# Substitutions in a nanobody against acyl carrier protein

The target is acyl carrier protein from Enterobacterales: MSHENIHARLKELVAEILEVDSAEIAEDALFKTEFGADSITGIEILAAIEAEFGIHLPESHIEKMTDMNSIYTMMQEISATQLEETGQ

The starting nanobody, numbered sequentially along its chain, is: QVQLVESGGGLVQAGGSLRLSCAASGFTERIQLMGWYRQAPGKEREFVAAIIARSGNTYYADSVKGRFTISRDNAKNTVYLQMNSLKPEDTAVYYCAVMALGRSPGGRISTYWGQGTQVTVSS

Computed backbone of the complex, before any changes:
């Protein structure tokens, strides 16, 4: 899946959880202040990402479920870590 | 015909314990998250605890951490909330919630709610 496809799918998942149109989500918009996200929202996003991409996310990654920039940065870091572990 | 059936609520003295159950049935979507919320009179509904179906990882609101334990029966799609050291502030209607994802790529997310079970903690 390309980087653009991953970002678009992440945004769709987040938009459905926040109950807004994906076009309404600016990349740096904080979910809590802009969309009324509550304490479960980060957990919902984490669970959706694990299911969609078939990956495991540590509990500490809930702290990163604050805006689209933070989520996408997390996904890029995971991809980089996977490449280093394979040593290819 | 998704059904979420809560049970286990009741009246208990402060310091006591209760165990809530939620039986989930009729899902054709993939269950991703099962959890508990509560709503006290005059207050907004608030998150209590959740368990991720795939990993088994658990999460708790700060107000209940260390006192409540969420768990799941893998065989029965049943989630439990063990509530220990109960306080009058825990008095609320407790709702089971399930987040499910459609089976196809690009599938939709749906959230399902139970009817609620009353927990009353007397001092």
């Amino acid at each position: 899946m390309s980087h653009e496809n991953i970002h678009a799918r992440l945004k769709e998942l987040v938009a459905e959880i926040l109950e807004v149109d994906s076009a309404e989500i600016a990349e740096d918009a904080l979910f809590k202040t802009e969309f009324g996200a509550d304490s479960i929202t980060g957990i919902e996003i984490l669970a959706a990402i694990e299911a969609e991409f078939g990956i495991h996310l540590p509990e500490s990654h809930i702290e990163k479920m604050t805006d689209m920039n933070s989520i996408y940065t997390m996904m890029q870091e995971i991809s980089a870590t996977q490449l280093e572990e394979t040593g290819q | 015909q998704v059904q979420l059936v809560e049970s286990g609520g009741g009246l208990v003295q402060a310091g006591g314990s209760l165990r809530l159950s939620c039986a989930a049935s009729g899902f054709t979507e993939r269950i991703q998250l099962m959890g508990w919320y509560r709503q006290a009179p005059g207050k907004e509904r608030e998150f209590v605890a959740a368990i991720i179906a795939r990993s088994g990882n658990t999460y708790y609101a700060d107000s209940v951490k260390g006192r409540f334990t969420i768990s799941r029966d893998n065989a029965k799609n049943t989630v439990y909330l063990q509530m220990n050291s109960l306080k009058p502030e825990d008095t609320a209607v407790y709702y089971c919630a399930v987040m499910a994802l459609g089976r196809s790529p690009g599938g939709r997310i749906s959230t399902y709610w139970g009817q609620g079970t009353q927990v009353t903690v007397s001092s």

All structures and binding effects here are predictions and may be mistaken.

## Step 1

What happens when the binder takes R to M at position 30, A to V at position 53 and R to K at position 108?

The design ranks higher than the start and becomes the running best. In CDR3, R108 only grazes the target's E16, whereas K108 lies against it and forms a salt bridge. In CDR1, M30 gives up arginine's faint contact with target A51, and position 53 in CDR2 has no lasting contact before or after. The new charge pair is the likeliest source of the gain, but no substitution is tested alone.

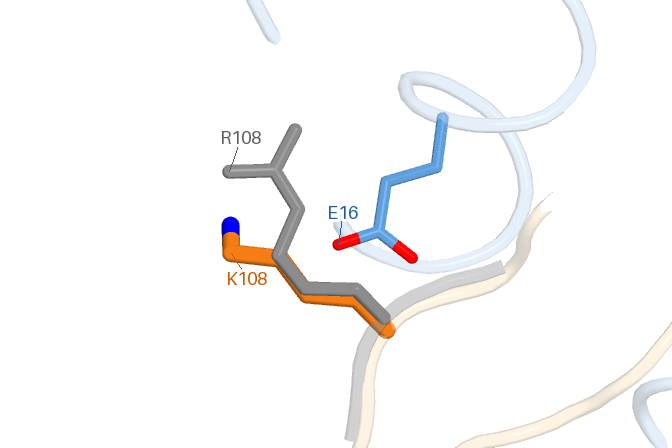
R to K at position 108 is shown beside E16, with the old side chain gray, the new one orange and the target residue blue. Only one of the repeated predictions is pictured each time, with dashes for its possible hydrogen bonds; the description keeps to bonds found in a majority of the models.

## Step 2

How does the running best respond to L to N at position 101?

Computed binding goes down, so leucine stays. This CDR3 residue rests on the target's A51, and with asparagine the complex cannot be modelled reliably. A polar amide is probably a poor partner for alanine's methyl group.

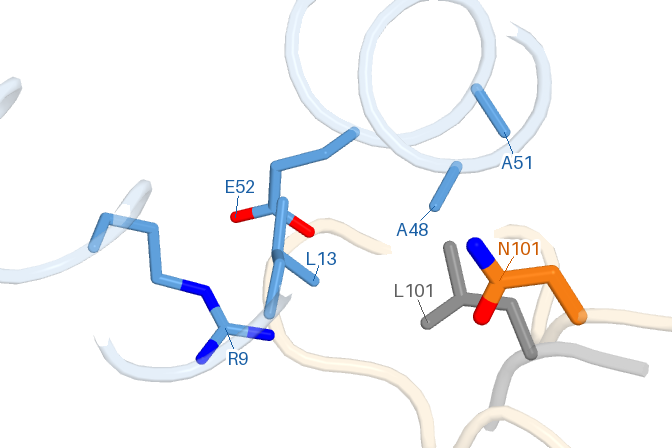
L to N at position 101 appears with target R9, L13, A48, A51 and E52.

## Step 3

What does G to Y at position 106 do?

It ranks worse and is dropped. G106 in CDR3 lightly brushes the target's R9 and E52, while the tyrosine variant has no dependable placement. The loop may need glycine's flexibility or small size here.

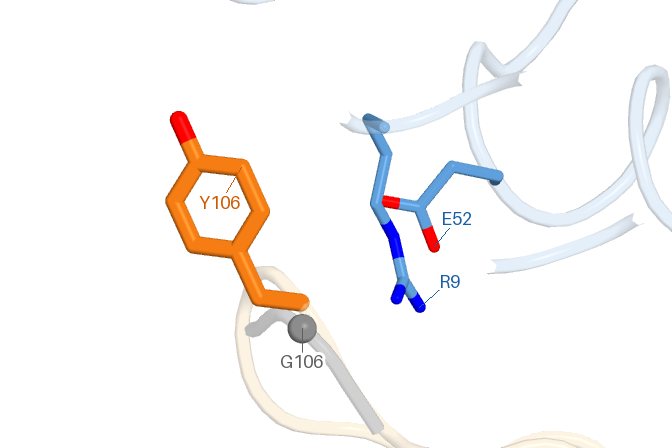
G to Y at position 106 is drawn near target R9 and E52.

## Step 4

What follows from G to P at position 107?

Predicted binding is weaker, and glycine remains. The backbone of G107 in CDR3 hydrogen bonds to the target's R9; with proline, the binding geometry is uncertain. Proline restricts backbone angles and may prevent the shape that this bond requires.

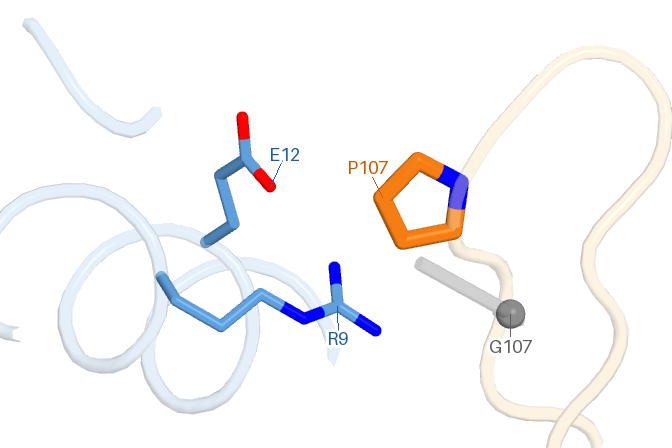
Target R9 and E12 accompany G to P at position 107.

## Step 5

How does S to H at position 55 fare?

Computed binding goes up, and H55 joins the running best. Serine at this CDR2 position makes no consistent contact, but histidine hydrogen bonds to the target's E50. Its longer side chain plausibly brings a donor within reach of the carboxylate.

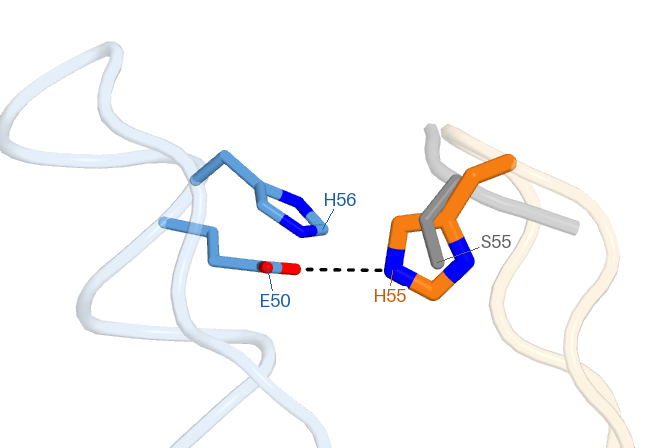
S to H at position 55 is shown with target E50 and H56.

## Step 6

What is the effect of Y to L at position 59?

The variant ranks far lower and is set aside. Y59 in CDR2 lies against the target's I43, E59 and I62, and the leucine variant yields no trustworthy complex. Hydrophobicity alone seems insufficient, perhaps because spanning this patch takes tyrosine's broad ring and reach.

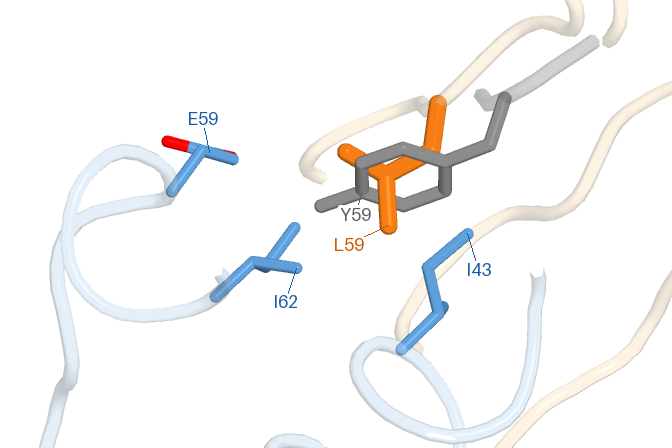
Y to L at position 59 appears among target I43, E59 and I62.

## Step 7

And what of Y to D at position 59?

Predicted binding is much weaker, so tyrosine stays. Again, no reliable arrangement replaces its contacts with target I43, E59 and I62. Aspartate would probably cover the isoleucines poorly and put a negative charge near the glutamate.

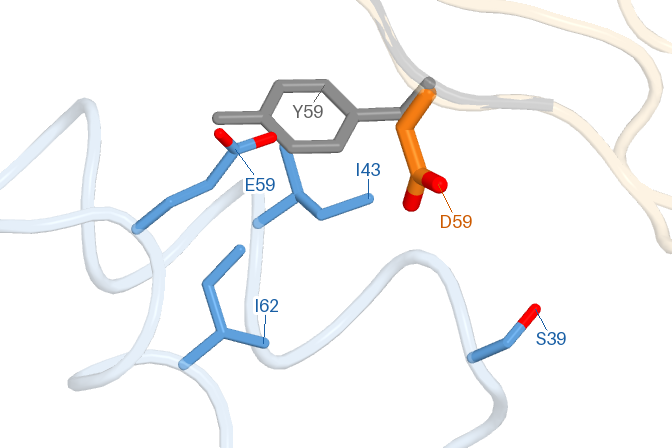
Y to D at position 59 is laid onto the earlier pose, with target S39, I43, E59 and I62.

## Step 8

Where does N to K at position 57 leave the design?

It ranks far worse, leaving the running best unchanged. N57 in CDR2 has no persistent contact with the target, and the lysine variant cannot be placed with confidence. The contacts do not explain this loss.

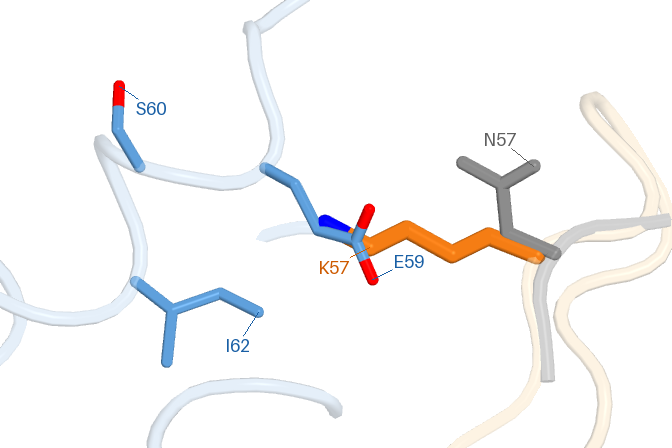
N to K at position 57 is overlaid on the earlier pose near target E59, S60 and I62.

## Step 9

What comes of N to R at position 57?

This substitution is also predicted to weaken binding greatly and is discarded. It gives no dependable structure, and asparagine has no steady contact to lose. Since lysine and arginine behave alike, the loop may not accommodate a long, positive side chain here, despite the acidic target surface nearby.

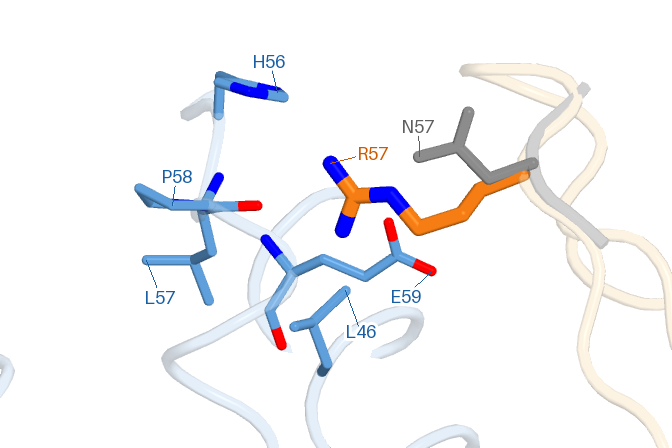
N to R at position 57 is laid onto the earlier pose beside target L46, H56, L57, P58 and E59.

## Step 10

How does R to I at position 54 compare with the running best?

Computed binding drops sharply, so arginine is retained. R54 in CDR2 hydrogen bonds to the backbone of I55 in a target loop, whereas isoleucine merely skims target E50. Its side chain has no hydrogen bond donor, which likely accounts for the loss.

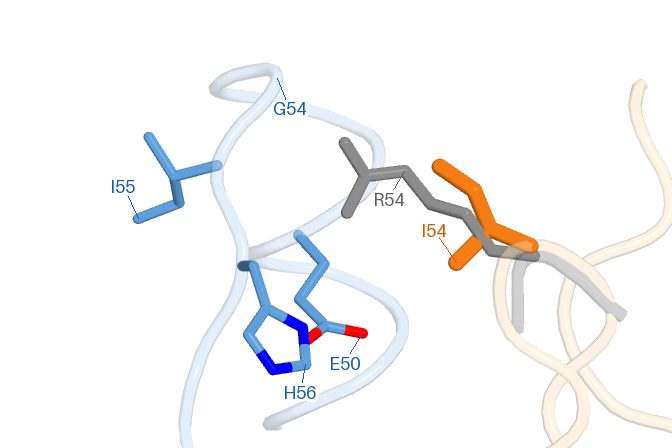
R to I at position 54 is shown with target E50, G54, I55 and H56.

## Step 11

What results from combining Y to H at position 59, L to Y at position 101 and G to T at position 107?

The combination ranks much lower, and none of it is kept. In the running best, Y59 covers target I43, E59 and I62, L101 meets target A51, and the G107 backbone bonds to target R9. The variant's contacts are uncertain. Each position has already proved sensitive, so the loss cannot be assigned to any one.

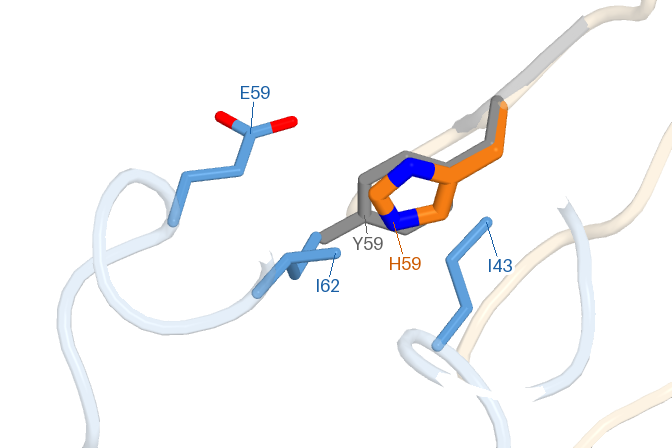
Y to H at position 59 is overlaid on the earlier pose with target I43, E59 and I62.

## Step 12

What happens with G to W at position 106?

The design ranks lower, and glycine stays. G106 has a marginal contact with the target's R9; tryptophan finds no stable partner, and the binder shifts on the target. Together with the tyrosine result, this suggests that a bulky ring suits this part of CDR3 poorly.

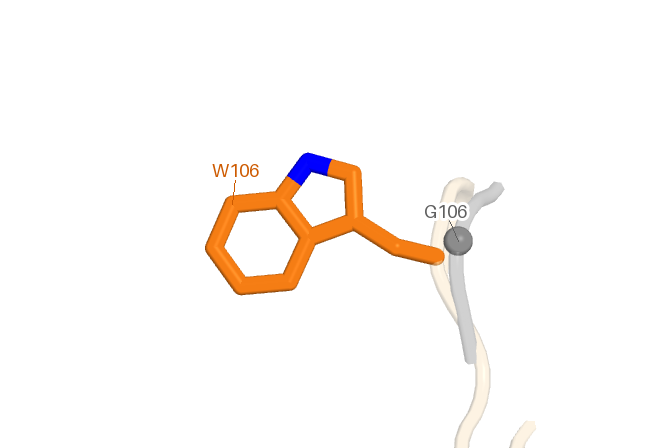
G to W at position 106 is shown with the old binder laid onto the new pose and no target residue near enough to draw.

## Step 13

How does the binder take G to Y at position 107?

Predicted binding is far weaker, and the substitution is rejected. Glycine's backbone bond to target R9 gives way to an unresolved interface. As with proline, the cause may be a loop conformation that glycine adopts more easily than other residues.

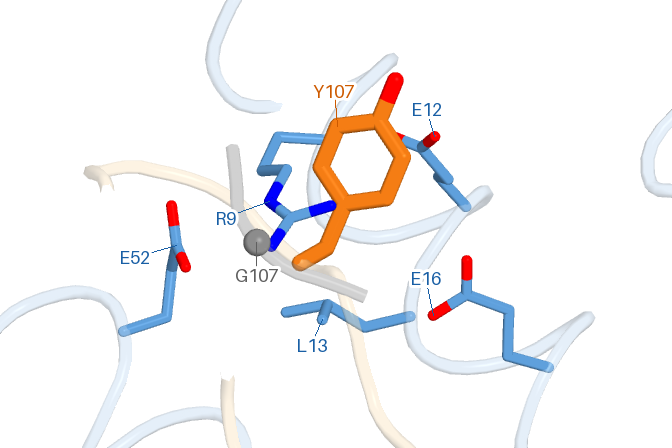
G to Y at position 107 is laid onto the earlier pose among target R9, E12, L13, E16 and E52.

## Step 14

What does M to F at position 99 bring?

Computed binding goes down steeply, so methionine remains. M99 in CDR3 nestles against E44 and A48 on a target helix, while the phenylalanine variant has no reliable fit. Both side chains are hydrophobic, but a flexible chain may settle where a rigid ring cannot.

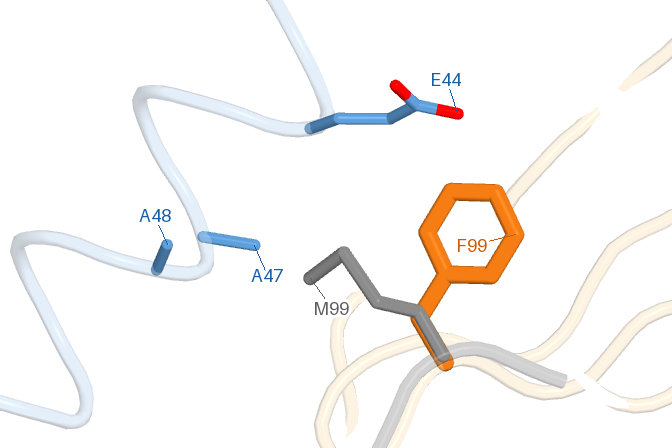
M to F at position 99 appears beside target E44, A47 and A48.

## Step 15

How do L to P at position 33, T to S at position 58 and G to Y at position 106 fare together?

They rank far worse and are all dropped. Beforehand, L33 in CDR1 contacts target I43 and E44, T58 in CDR2 has no regular partner, and G106 grazes target R9. Afterwards, the binder's placement is unclear. Y106 ranks worse alone in step 3, and proline could distort CDR1, but their shares here are unknown.

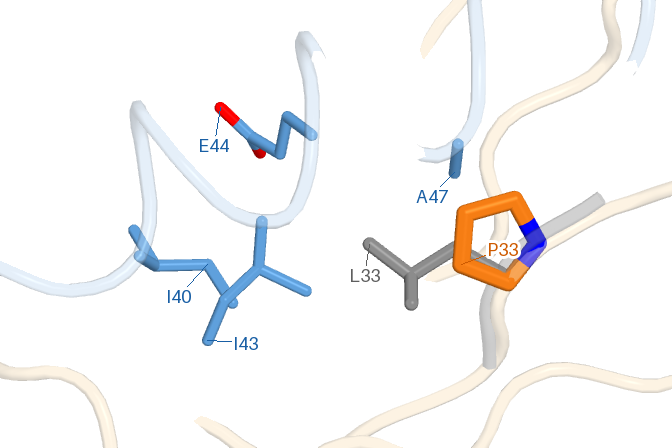
L to P at position 33 is overlaid on the earlier pose with target I40, I43, E44 and A47.

## Step 16

What is the joint effect of A to S at position 50, Y to M at position 59 and I to L at position 109?

The set is predicted to weaken binding substantially and is not adopted. A50 in CDR2 brushes target I40, and Y59 covers target I43, E59 and I62. I109 in CDR3 sits against target L13, E16 and I17, with a backbone hydrogen bond to E16. No credible complex emerges for the variant. Earlier steps make the loss of tyrosine a suspect, though the other substitutions may contribute.

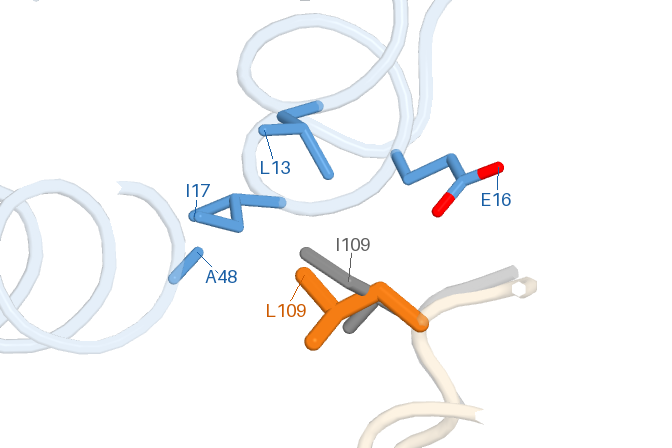
I to L at position 109 is drawn with target L13, E16, I17 and A48.

## Step 17

Where does Q to L at position 32 rank?

It ranks far higher and gives a new running best. Q32 in CDR1 contacts only the target's A51, while leucine extends across A47, A48 and A51. These alanines form a low, nonpolar patch on a helix, which a hydrocarbon side chain probably buries more favorably than glutamine's amide does.

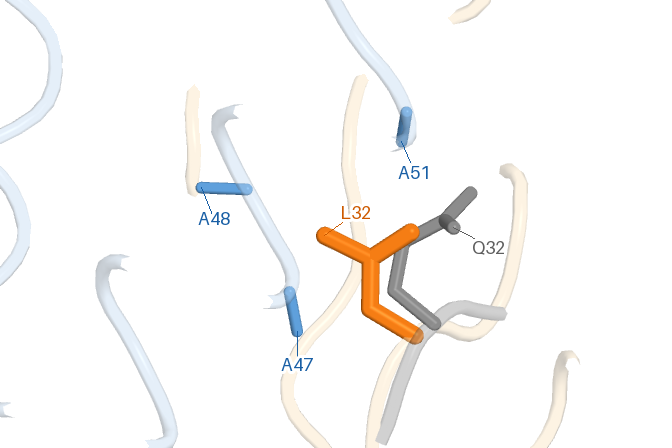
Q to L at position 32 is shown against target A47, A48 and A51.

## Step 18

What follows from L to F at position 32?

Predicted binding is stronger, and F32 is kept. Phenylalanine meets the same target A47, A48 and A51, perhaps covering them more fully with its flat ring. Elsewhere, binder M30 now rests on target A51, and binder R54 adds a hydrogen bond to the backbone of target G54. Binder I109 loses its packing against target E16 but keeps its backbone bond. The gain may partly reflect these adjustments.

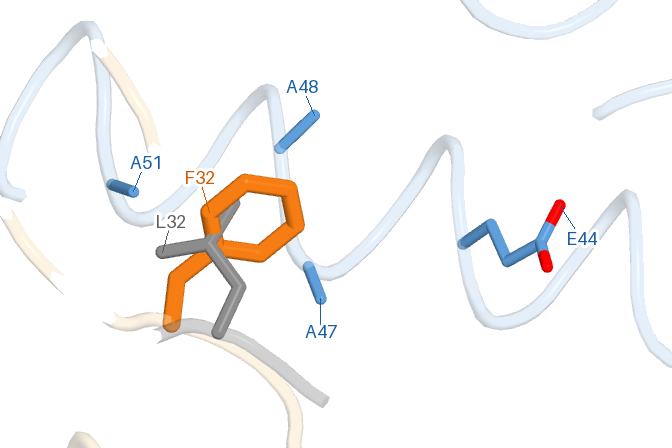
L to F at position 32 appears with target E44, A47, A48 and A51.

## The final design and what the target favors

The design from step 18 is the overall best and ranks far higher than the start. It carries M30, F32, V53, H55 and K108, and its interface is predicted with confidence.

Its sequence is: QVQLVESGGGLVQAGGSLRLSCAASGFTEMIFLMGWYRQAPGKEREFVAAIIVRHGNTYYADSVKGRFTISRDNAKNTVYLQMNSLKPEDTAVYYCAVMALGRSPGGKISTYWGQGTQVTVSS

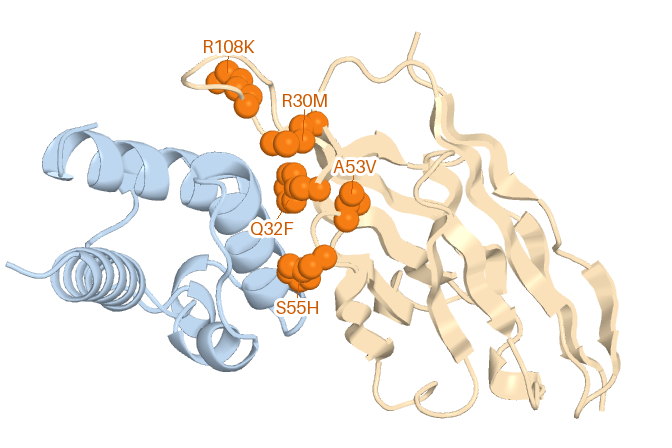
The whole final complex shows the target in pale blue and the binder in pale orange, with side chains that differ from the start as orange spheres.

The predictions favor hydrophobic cover over the target's A47, A48 and A51. Phenylalanine at binder position 32 does best among the residues tried, supported by M30, I52 and L101. Nearby, binder L33 and the flexible M99 meet target E44, framework F47 meets target I40, and tyrosine is preferred at position 59 over target I43, E59 and I62.

Around this core, the models favor well-placed polar groups: arginine at 54 for the target's loop backbone, histidine at 55 for its E50, and lysine at 108 for its E16, although that lysine is never tested alone. Binder G107 and I109 supply backbone bonds to target R9 and E16, with I109 also covering target L13 and I17.

The predictions argue against large rings at binder positions 99, 106 and 107, proline at 107, asparagine at 101, long positive side chains at 57, and giving up R54 or Y59.